# Side-chain choices for a nanobody against a helix-turn-helix regulator

Target sequence: MRASRSSVPLSAGPPSQAAEVIRKWRRRVGLTQEGLAQALSVTFSTVSRWENGHVLPSKLAWRALQQLAIELGCPLEDGAPEDGA

Starting nanobody (VHH): QWQLVESGGGLVQAGGSLRLSCTASGFTFRGRAVGWYRQTAGNEREWVAFITSSGRIRYADSVKGRFTISRDNAKNTVYLQMNSLKPEDTAVYYCATPNPDDPGRLSWGQGTPVTVSS

The two are predicted to dock like this:
């Protein structure tokens, strides 16, 4: 409840809901799964497995995603329902 | 009111070049991420290139070595130089940036069509 702000340190690991956070963010920035894979220099299969919930991203991969989000000016959300719903 | 306008599209033969421009009015591109995307009929829009807020550049694999994104802050414009064009590059090209009033959403231009004939 206190952590509604999105100032999470880059070293924090992925949340248990990483699949949904990644999918929502990816769509918001206009990327396909293949586009996200290329932007992060990972395979399409890796992104697919993240979004299907088969595997959480590693801490390093999660940090790379957070950094990309900061650089694009479109922050990741922690799964909180803030999109006007 | 702010706006993005793409220009520079057209018909070109394979192996040719085009330079696309994306000009912002009503806000400044300085320090903002800007992306180029493209869309073919019946398909989802595909990311092509970013220039980030810090000036770092990323390309989709299909365009690396052929396309170059750049920024001219004095003209409030971002460019996409497209070289060695292939018929597969045929699409409507869009630029996008975070909405100045709602960064959780992208703002899009109207698009500029590019046709690469074989």
């Amino acid at each position: 409840m206190r952590a509604s702000r999105s100032s999470v340190p880059l070293s924090a690991g992925p949340p248990s809901q990483a699949a949904e956070v990644i999918r929502k963010w990816r769509r918001r920035v206009g990327l396909t799964q293949e586009g996200l894979a290329q932007a992060l220099s990972v395979t399409f299969s890796t992104v697919s497995r993240w979004e299907n919930g088969h595997v959480l991203p590693s801490k390093l991969a999660w940090r790379a995603l957070q950094q990309l989000a900061i650089e694009l000016g479109c922050p990741l959300e922690d799964g909180a329902p803030e999109d006007g719903a | 009111q702010w706006q993005l306008v793409e220009s520079g599209g057209g018909l070109v033969q394979a192996g040719g070049s085009l330079r696309l421009s994306c000009t912002a009015s009503g806000f400044t591109f300085r320090g903002r991420a800007v992306g180029w995307y493209r869309q073919t009929a019946g398909n989802e829009r595909e990311w092509v290139a970013f220039i980030t807020s810090s000036g770092r550049i990323r390309y989709a694999d299909s365009v690396k070595g052929r396309f170059t994104i750049s920024r001219d802050n004095a003209k409030n414009t971002v460019y996409l130089q497209m070289n060695s064009l292939k018929p597969e590059d045929t699409a409507v090209y869009y630029c996008a940036t975070p909405n100045p009033d709602d960064p959780g959403r992208l703002s899009w231009g109207q698009g500029t069509p590019v046709t690469v004939s074989s």

The target was a helix-turn-helix transcriptional regulator from a Deltaproteobacteria bacterium, possibly one domain of it. The site joined two stretches of helix and loop, R28 to A39 and I70 to C74, with nonpolar V29, L31 and L72 alongside polar Q38 and E71. All structures and binding effects here were computed, and none was measured.

Numbering is sequential along each chain and follows no antibody scheme. Residues belong to the binder unless marked as the target's, and "the incumbent" means the best design so far.

## Design 1: P98->F

P98 in CDR3 rested against target G73 and C74. With phenylalanine there, predicted affinity increased over the start, and this design became the incumbent. F98 kept target C74 and reached V29 and L72, so the larger ring probably helped by covering nonpolar surface on both stretches of the site.

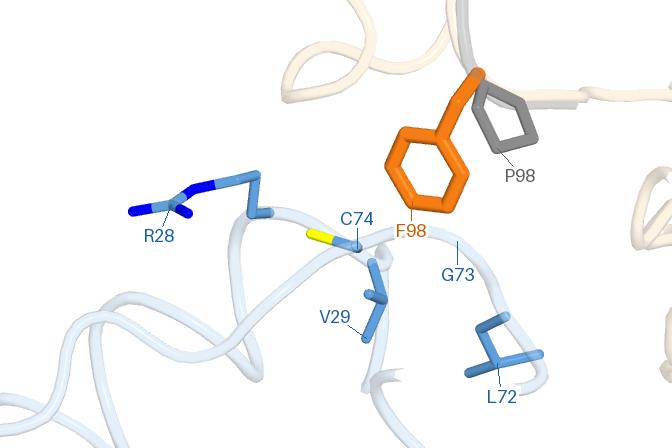
P98->F, with the old side chain in gray, the new one in orange, and target R28, V29, L72, G73 and C74 in blue. These views use one predicted model apiece and draw its polar contacts as dashes; the text follows the consensus of the predictions, so the two can differ.

## Design 2: S53->I

S53 in CDR2 hydrogen-bonded to the backbone of target E71. Isoleucine was favored by the calculation and was carried forward. I53 made a backbone-to-backbone hydrogen bond with target E71 and touched target L72. The hydroxyl was apparently dispensable, and the added nonpolar contact was the likely benefit.

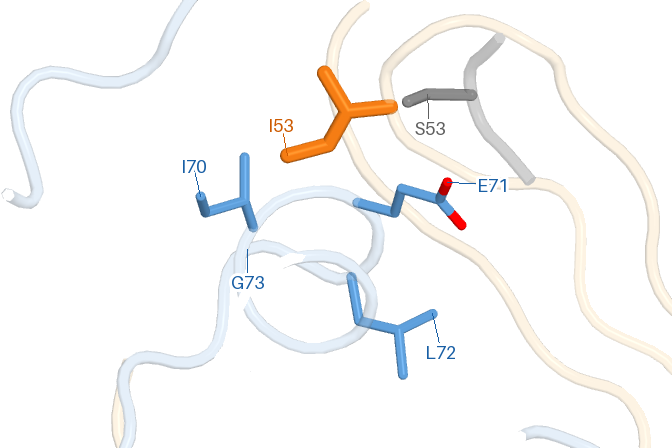
S53->I beside target I70, E71, L72 and G73.

## Design 3: F98->Y

In the incumbent, F98 lay against target R28, V29 and C74. Tyrosine underperformed in silico, so F98 stayed. Y98 retained target V29 and C74 and hydrogen-bonded to the backbone of target R28, while binder L106 lost its contact with that arginine. The new bond may not have repaid the cost of stripping water from the hydroxyl.

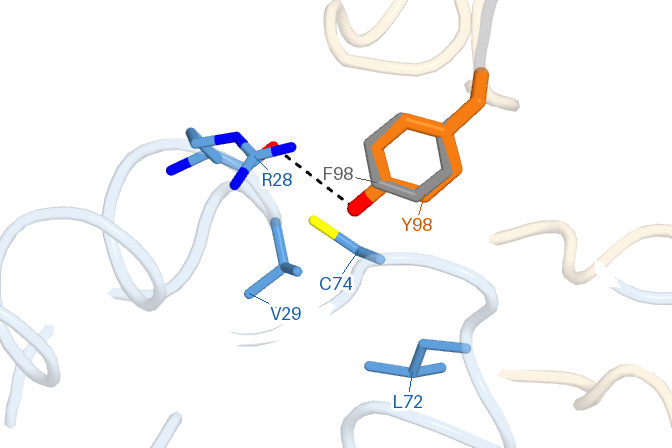
F98->Y, with the old binder superimposed on the new pose, near target R28, V29, L72 and C74.

## Design 4: G104->S

The backbone of G104 in CDR3 hydrogen-bonded to target R28. Predicted affinity was essentially unchanged with serine, and the incumbent stood. S104 only grazed target R28, and binder L106 no longer reached it, suggesting that neither lost interaction was worth much.

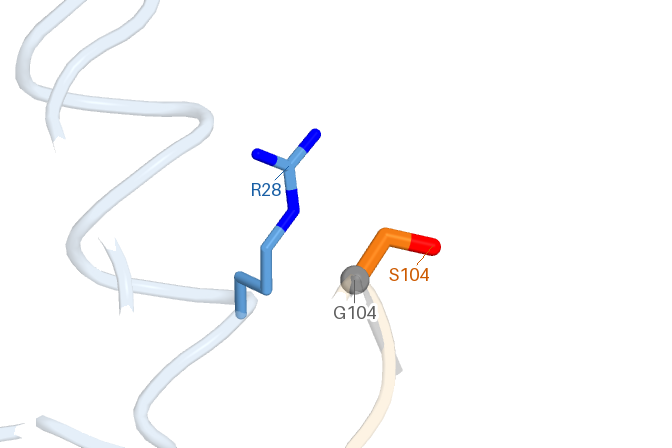
G104->S next to target R28.

## Design 5: F50->P

F50 in CDR2 sat against target L31 and L72. Proline was computed to be strongly unfavorable and was dropped. The complex could not be modelled reliably, so there were no new contacts to interpret. Proline removed both the aromatic ring and a backbone NH, which could have harmed the interface, the nanobody's own strand, or both.

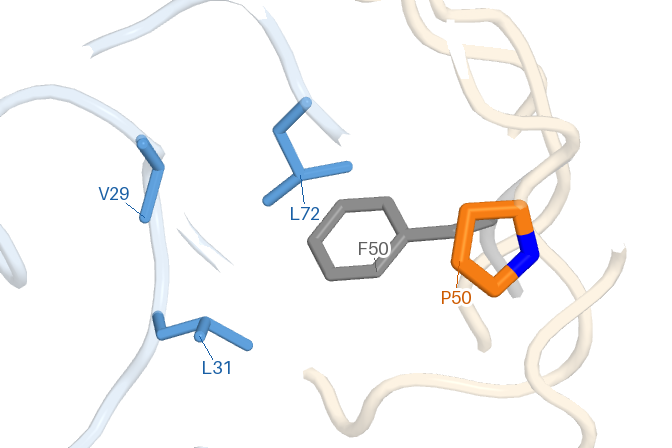
F50->P with target V29, L31 and L72.

## Design 6: F29->L + G55->D + G104->S

Binder F29 in CDR1 and G55 in CDR2 had no persistent contact with the target, while the G104 backbone bonded to target R28. The combination outperformed the incumbent in silico, and all three edits were kept.

Binder L29 and D55 formed no lasting contacts either, S104 only brushed target R28, and binder L106 lost that residue. These contacts did not explain the gain. Since G104->S alone had been neutral, the other edits probably contributed, but neither was isolated.

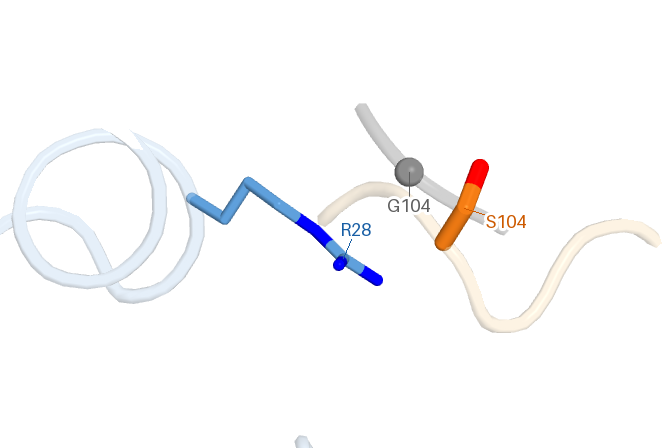
The G104->S edit of this design, shown with target R28.

## Design 7: R56->K + F98->P + S104->G

R56 in CDR2 was in marginal contact with target E71, as S104 was with target R28, while F98 covered target R28, V29 and C74. Predicted affinity decreased, and the incumbent was retained.

K56 remained peripheral, and G104 regained its backbone bond to target R28. However, P98 reached only target C74, and framework W47 lost target Q38. Removing the ring was the likeliest cause, although this design alone could not separate the edits.

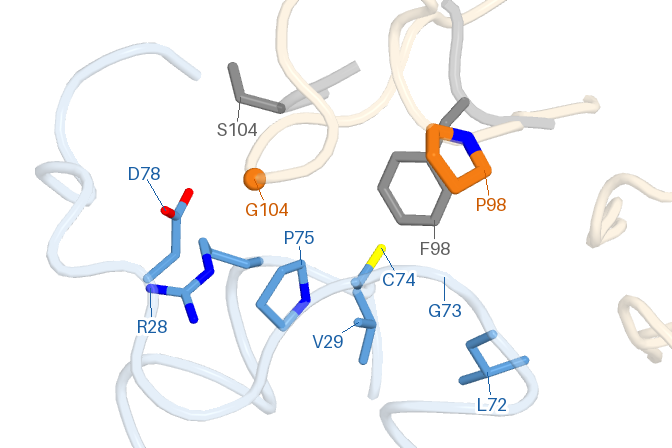
F98->P + S104->G amid target residues including R28, V29, L72 and C74.

## Design 8: I53->S + F98->P + S104->G

I53 leaned on target E71 and shared a backbone hydrogen bond with it. F98 contacted target R28, V29 and C74, and S104 skimmed target R28. These edits were expected to reduce affinity sharply, and none was kept.

S53 hydrogen-bonded to the target E71 backbone through both main chain and side chain, P98 met target G73 and C74, and G104 hardly reached target R28. Binder F50 also lost target L31. Giving up nonpolar side chains at both 53 and 98 plausibly compounded the penalty.

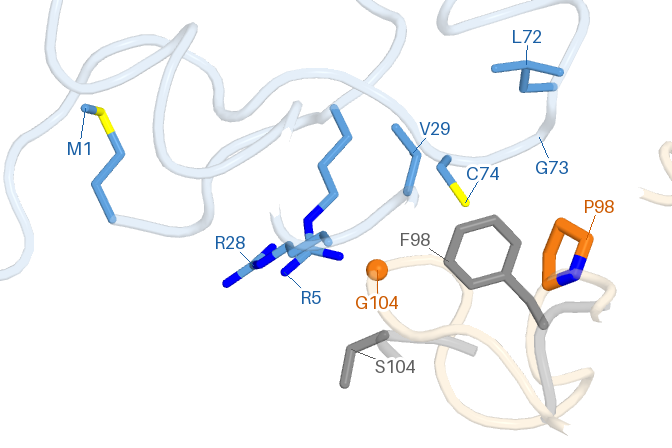
F98->P + S104->G, with target R28, V29, G73 and C74 among the residues drawn.

## Design 9: F50->H

The F50 ring bridged target L31 and L72. Histidine was heavily disfavored by the calculation, leaving the incumbent in place. H50 touched only target L72, and binder W47 lost target Q38. A smaller, more polar ring was probably a poor partner for two leucines, whose side chains offer no hydrogen bonds.

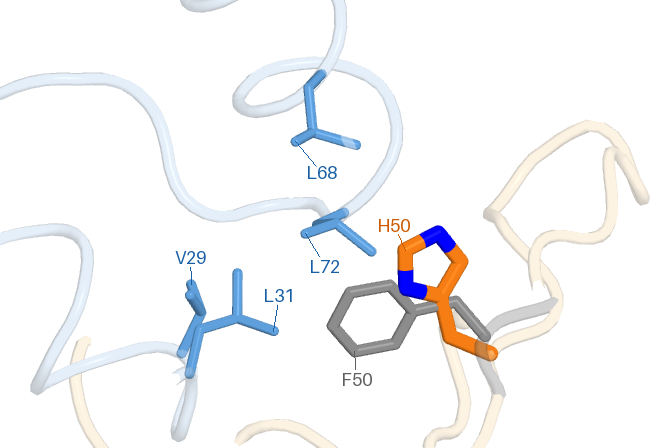
F50->H near target V29, L31, L68 and L72.

## Design 10: I53->S + S54->G + F98->P

I53 and S54 both engaged target E71, with S54 hydrogen-bonding through its backbone and its hydroxyl. F98 lay over target R28, V29 and C74. Predicted affinity decreased greatly, and the edits were discarded.

S53 still bonded to the target E71 backbone, but G54 had no stable contact, and P98 met just target G73 and C74. Binder T52 lost its hydrogen bond to target E71, and binder W47 lost target Q38. New salt bridges from R56 and R58 to target E71 evidently did not compensate, perhaps because charge pairs near solvent contribute little.

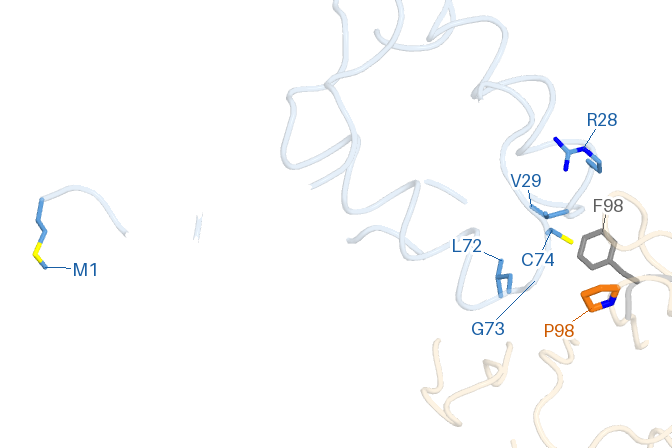
The F98->P edit, with target R28, V29, L72, G73 and C74 nearby.

## Design 11: F98->P

Here F98, the partner of target R28, V29 and C74, was changed alone. The design underperformed in silico and was not adopted. P98 kept only target C74, supporting the idea that the ring's wider reach mattered. The penalty was milder than in designs 8 and 10, which pointed to an added cost from their other edits, most plausibly the shared I53->S.

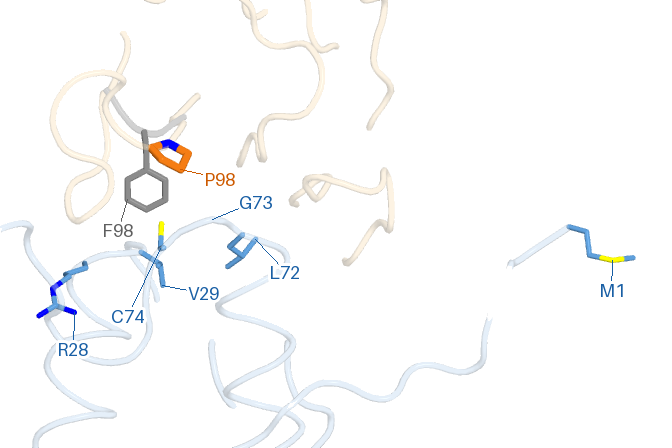
F98->P facing target R28, V29, L72, G73 and C74.

## Design 12: F50->Y

F50 contacted target L31 and L72, and this edit added a hydroxyl to its ring. The change was computed to be unfavorable, though less so than histidine, and F50 remained. Y50 held target L72 but lost target L31. Keeping the six-membered ring may have limited the damage, while the hydroxyl seemed too polar or too bulky for this spot.

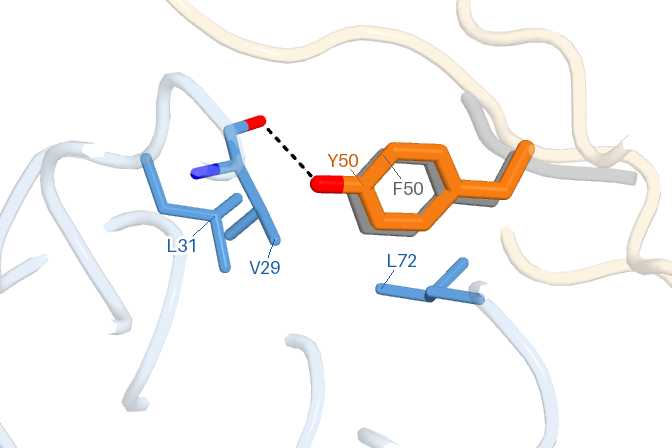
F50->Y alongside target V29, L31 and L72.

## Design 13: A33->L + I53->Y + R58->V

A33 in CDR1 touched target L72, I53 engaged target E71, and R58 in CDR2 hydrogen-bonded to the backbone of target A39. The set was strongly disfavored by the calculation and was rejected.

L33 still met target L72, but Y53 lost the backbone bond and only grazed target E71. V58 scarcely reached target A39, and binder W47 lost target Q38. Extra bulk may have pushed CDR2 out of position, though the missing arginine could also have mattered.

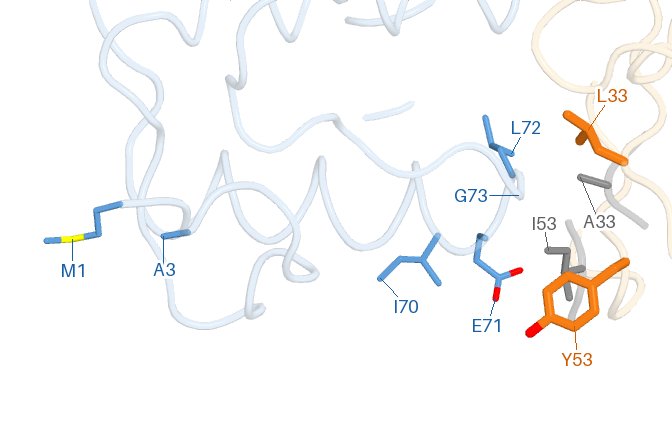
A33->L + I53->Y by target I70, E71, L72 and G73.

## Design 14: A33->L + I53->Y + S104->Y

A33 and I53 sat against target L72 and E71 respectively, and S104 lightly touched target R28. Predicted affinity decreased steeply, so the incumbent held.

L33 kept target L72, Y104 settled against target R28, and binder R58 gained contact with target L68 and a salt bridge to target E71. Yet Y53 merely brushed target I70 and E71, and binder T52 lost its hydrogen bond. Framework E44 and W47 also lost target T32 and Q38. Crowding by the two edits shared with design 13 was a reasonable explanation.

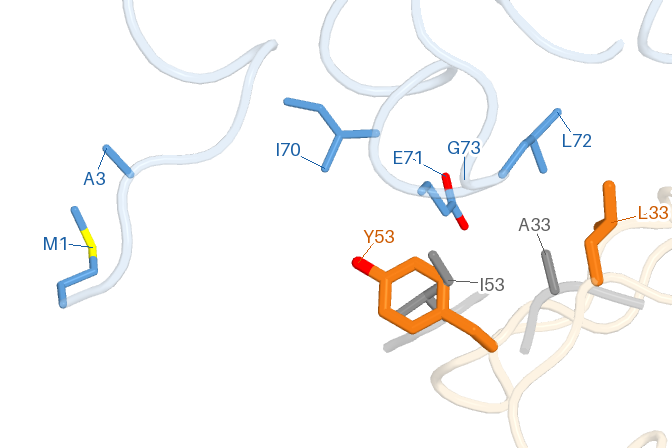
The A33->L + I53->Y pair with the target stretch from I70 to G73.

## Design 15: A33->I

The small side chain of A33 lay against target L72. Isoleucine was expected to reduce affinity greatly and was not carried forward. I33 still touched target L72, but I53 no longer nestled against target E71, and W47 lost target Q38. There was probably little room for more than a methyl group. That also made A33->L a suspect in designs 13 and 14, although leucine was never tried alone.

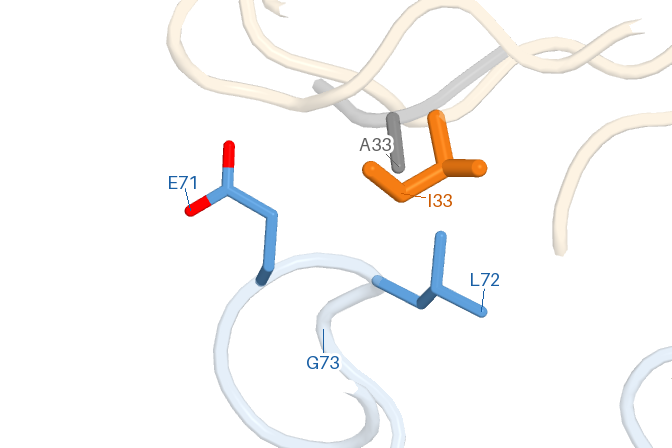
A33->I next to target E71, L72 and G73.

## Design 16: R32->V + I53->N + F98->E

Binder R32 in CDR1 had no consistent target contact, I53 held target E71, and F98 covered target R28, V29 and C74. This design underperformed by a wide margin in silico and was set aside.

Binder V32 found no steady partner, and N53 touched target E71 and bonded to its backbone. E98 only skirted target L72 and G73. Binder T52 and S54 lost side-chain hydrogen bonds to target E71, while R56 gained a salt bridge with it. Placing a charge on a largely nonpolar patch was probably costly, but its share could not be isolated.

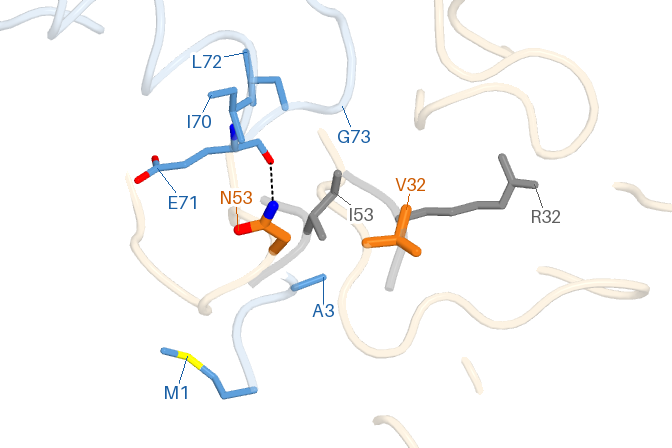
R32->V + I53->N, shown with target I70, E71, L72 and G73.

## Design 17: F98->M

This edit replaced the ring lying against target R28, V29 and C74 with a flexible, nonpolar chain. It was computed to be roughly neutral, and the incumbent kept F98. M98 contacted only target C74, while binder L106 regained target R28. Proline had also kept only that cysteine yet fared worse, so methionine's greater nonpolar bulk or the recovered L106 contact may have made the difference.

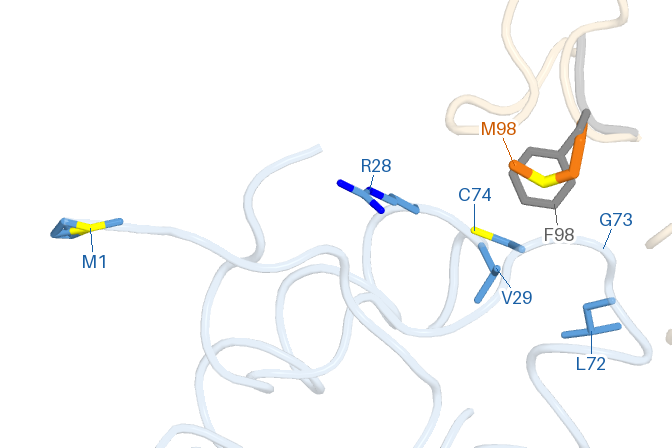
F98->M near target R28, V29, L72, G73 and C74.

## The best design and what this target wants

Design 6 was the best overall. It carried F29->L + S53->I + G55->D + P98->F + G104->S, which together were expected to enhance affinity greatly over the start, and its interface was predicted with confidence.

Final sequence: QWQLVESGGGLVQAGGSLRLSCTASGFTLRGRAVGWYRQTAGNEREWVAFITISDRIRYADSVKGRFTISRDNAKNTVYLQMNSLKPEDTAVYYCATFNPDDPSRLSWGQGTPVTVSS

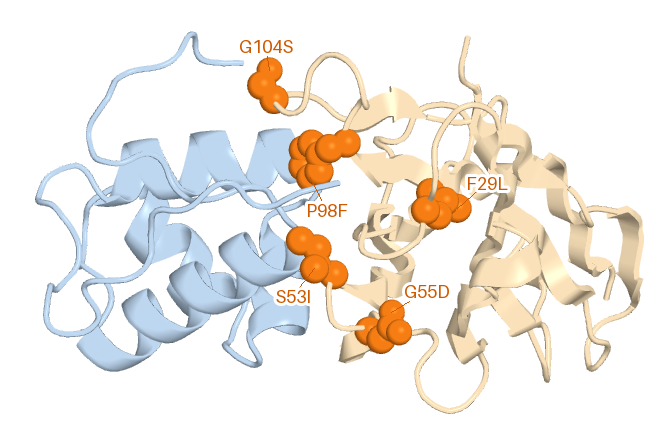
The whole final complex, with the target in pale blue, the binder in pale orange, and side chains that differ from the start as orange spheres.

The predictions favored a closely fitted nonpolar center: phenylalanine at 50 across target L31 and L72, a small alanine at 33 against target L72, and a large hydrophobic residue at 98 near target V29 and C74, where methionine did about as well as phenylalanine. At 53 they preferred isoleucine to serine, with its backbone and the neighboring T52 and S54 hydrogen-bonding to target E71.

Around that center, binder Y37 bonded to the target V29 backbone, R58 to the target A39 backbone, and D61 to target Q38. Binder W47 covered target L31, G35, Q38 and A39, while E44 and L106 touched target T32 and V29. None of these binder positions was edited alone, so their individual value remained unknown.

The calculations disfavored histidine, tyrosine or proline at 50, extra bulk at 33, and proline or tyrosine at 98, as well as the combinations containing Y53, N53 or E98. Added salt bridges to target E71 did not rescue any design in which the nonpolar center had been disturbed.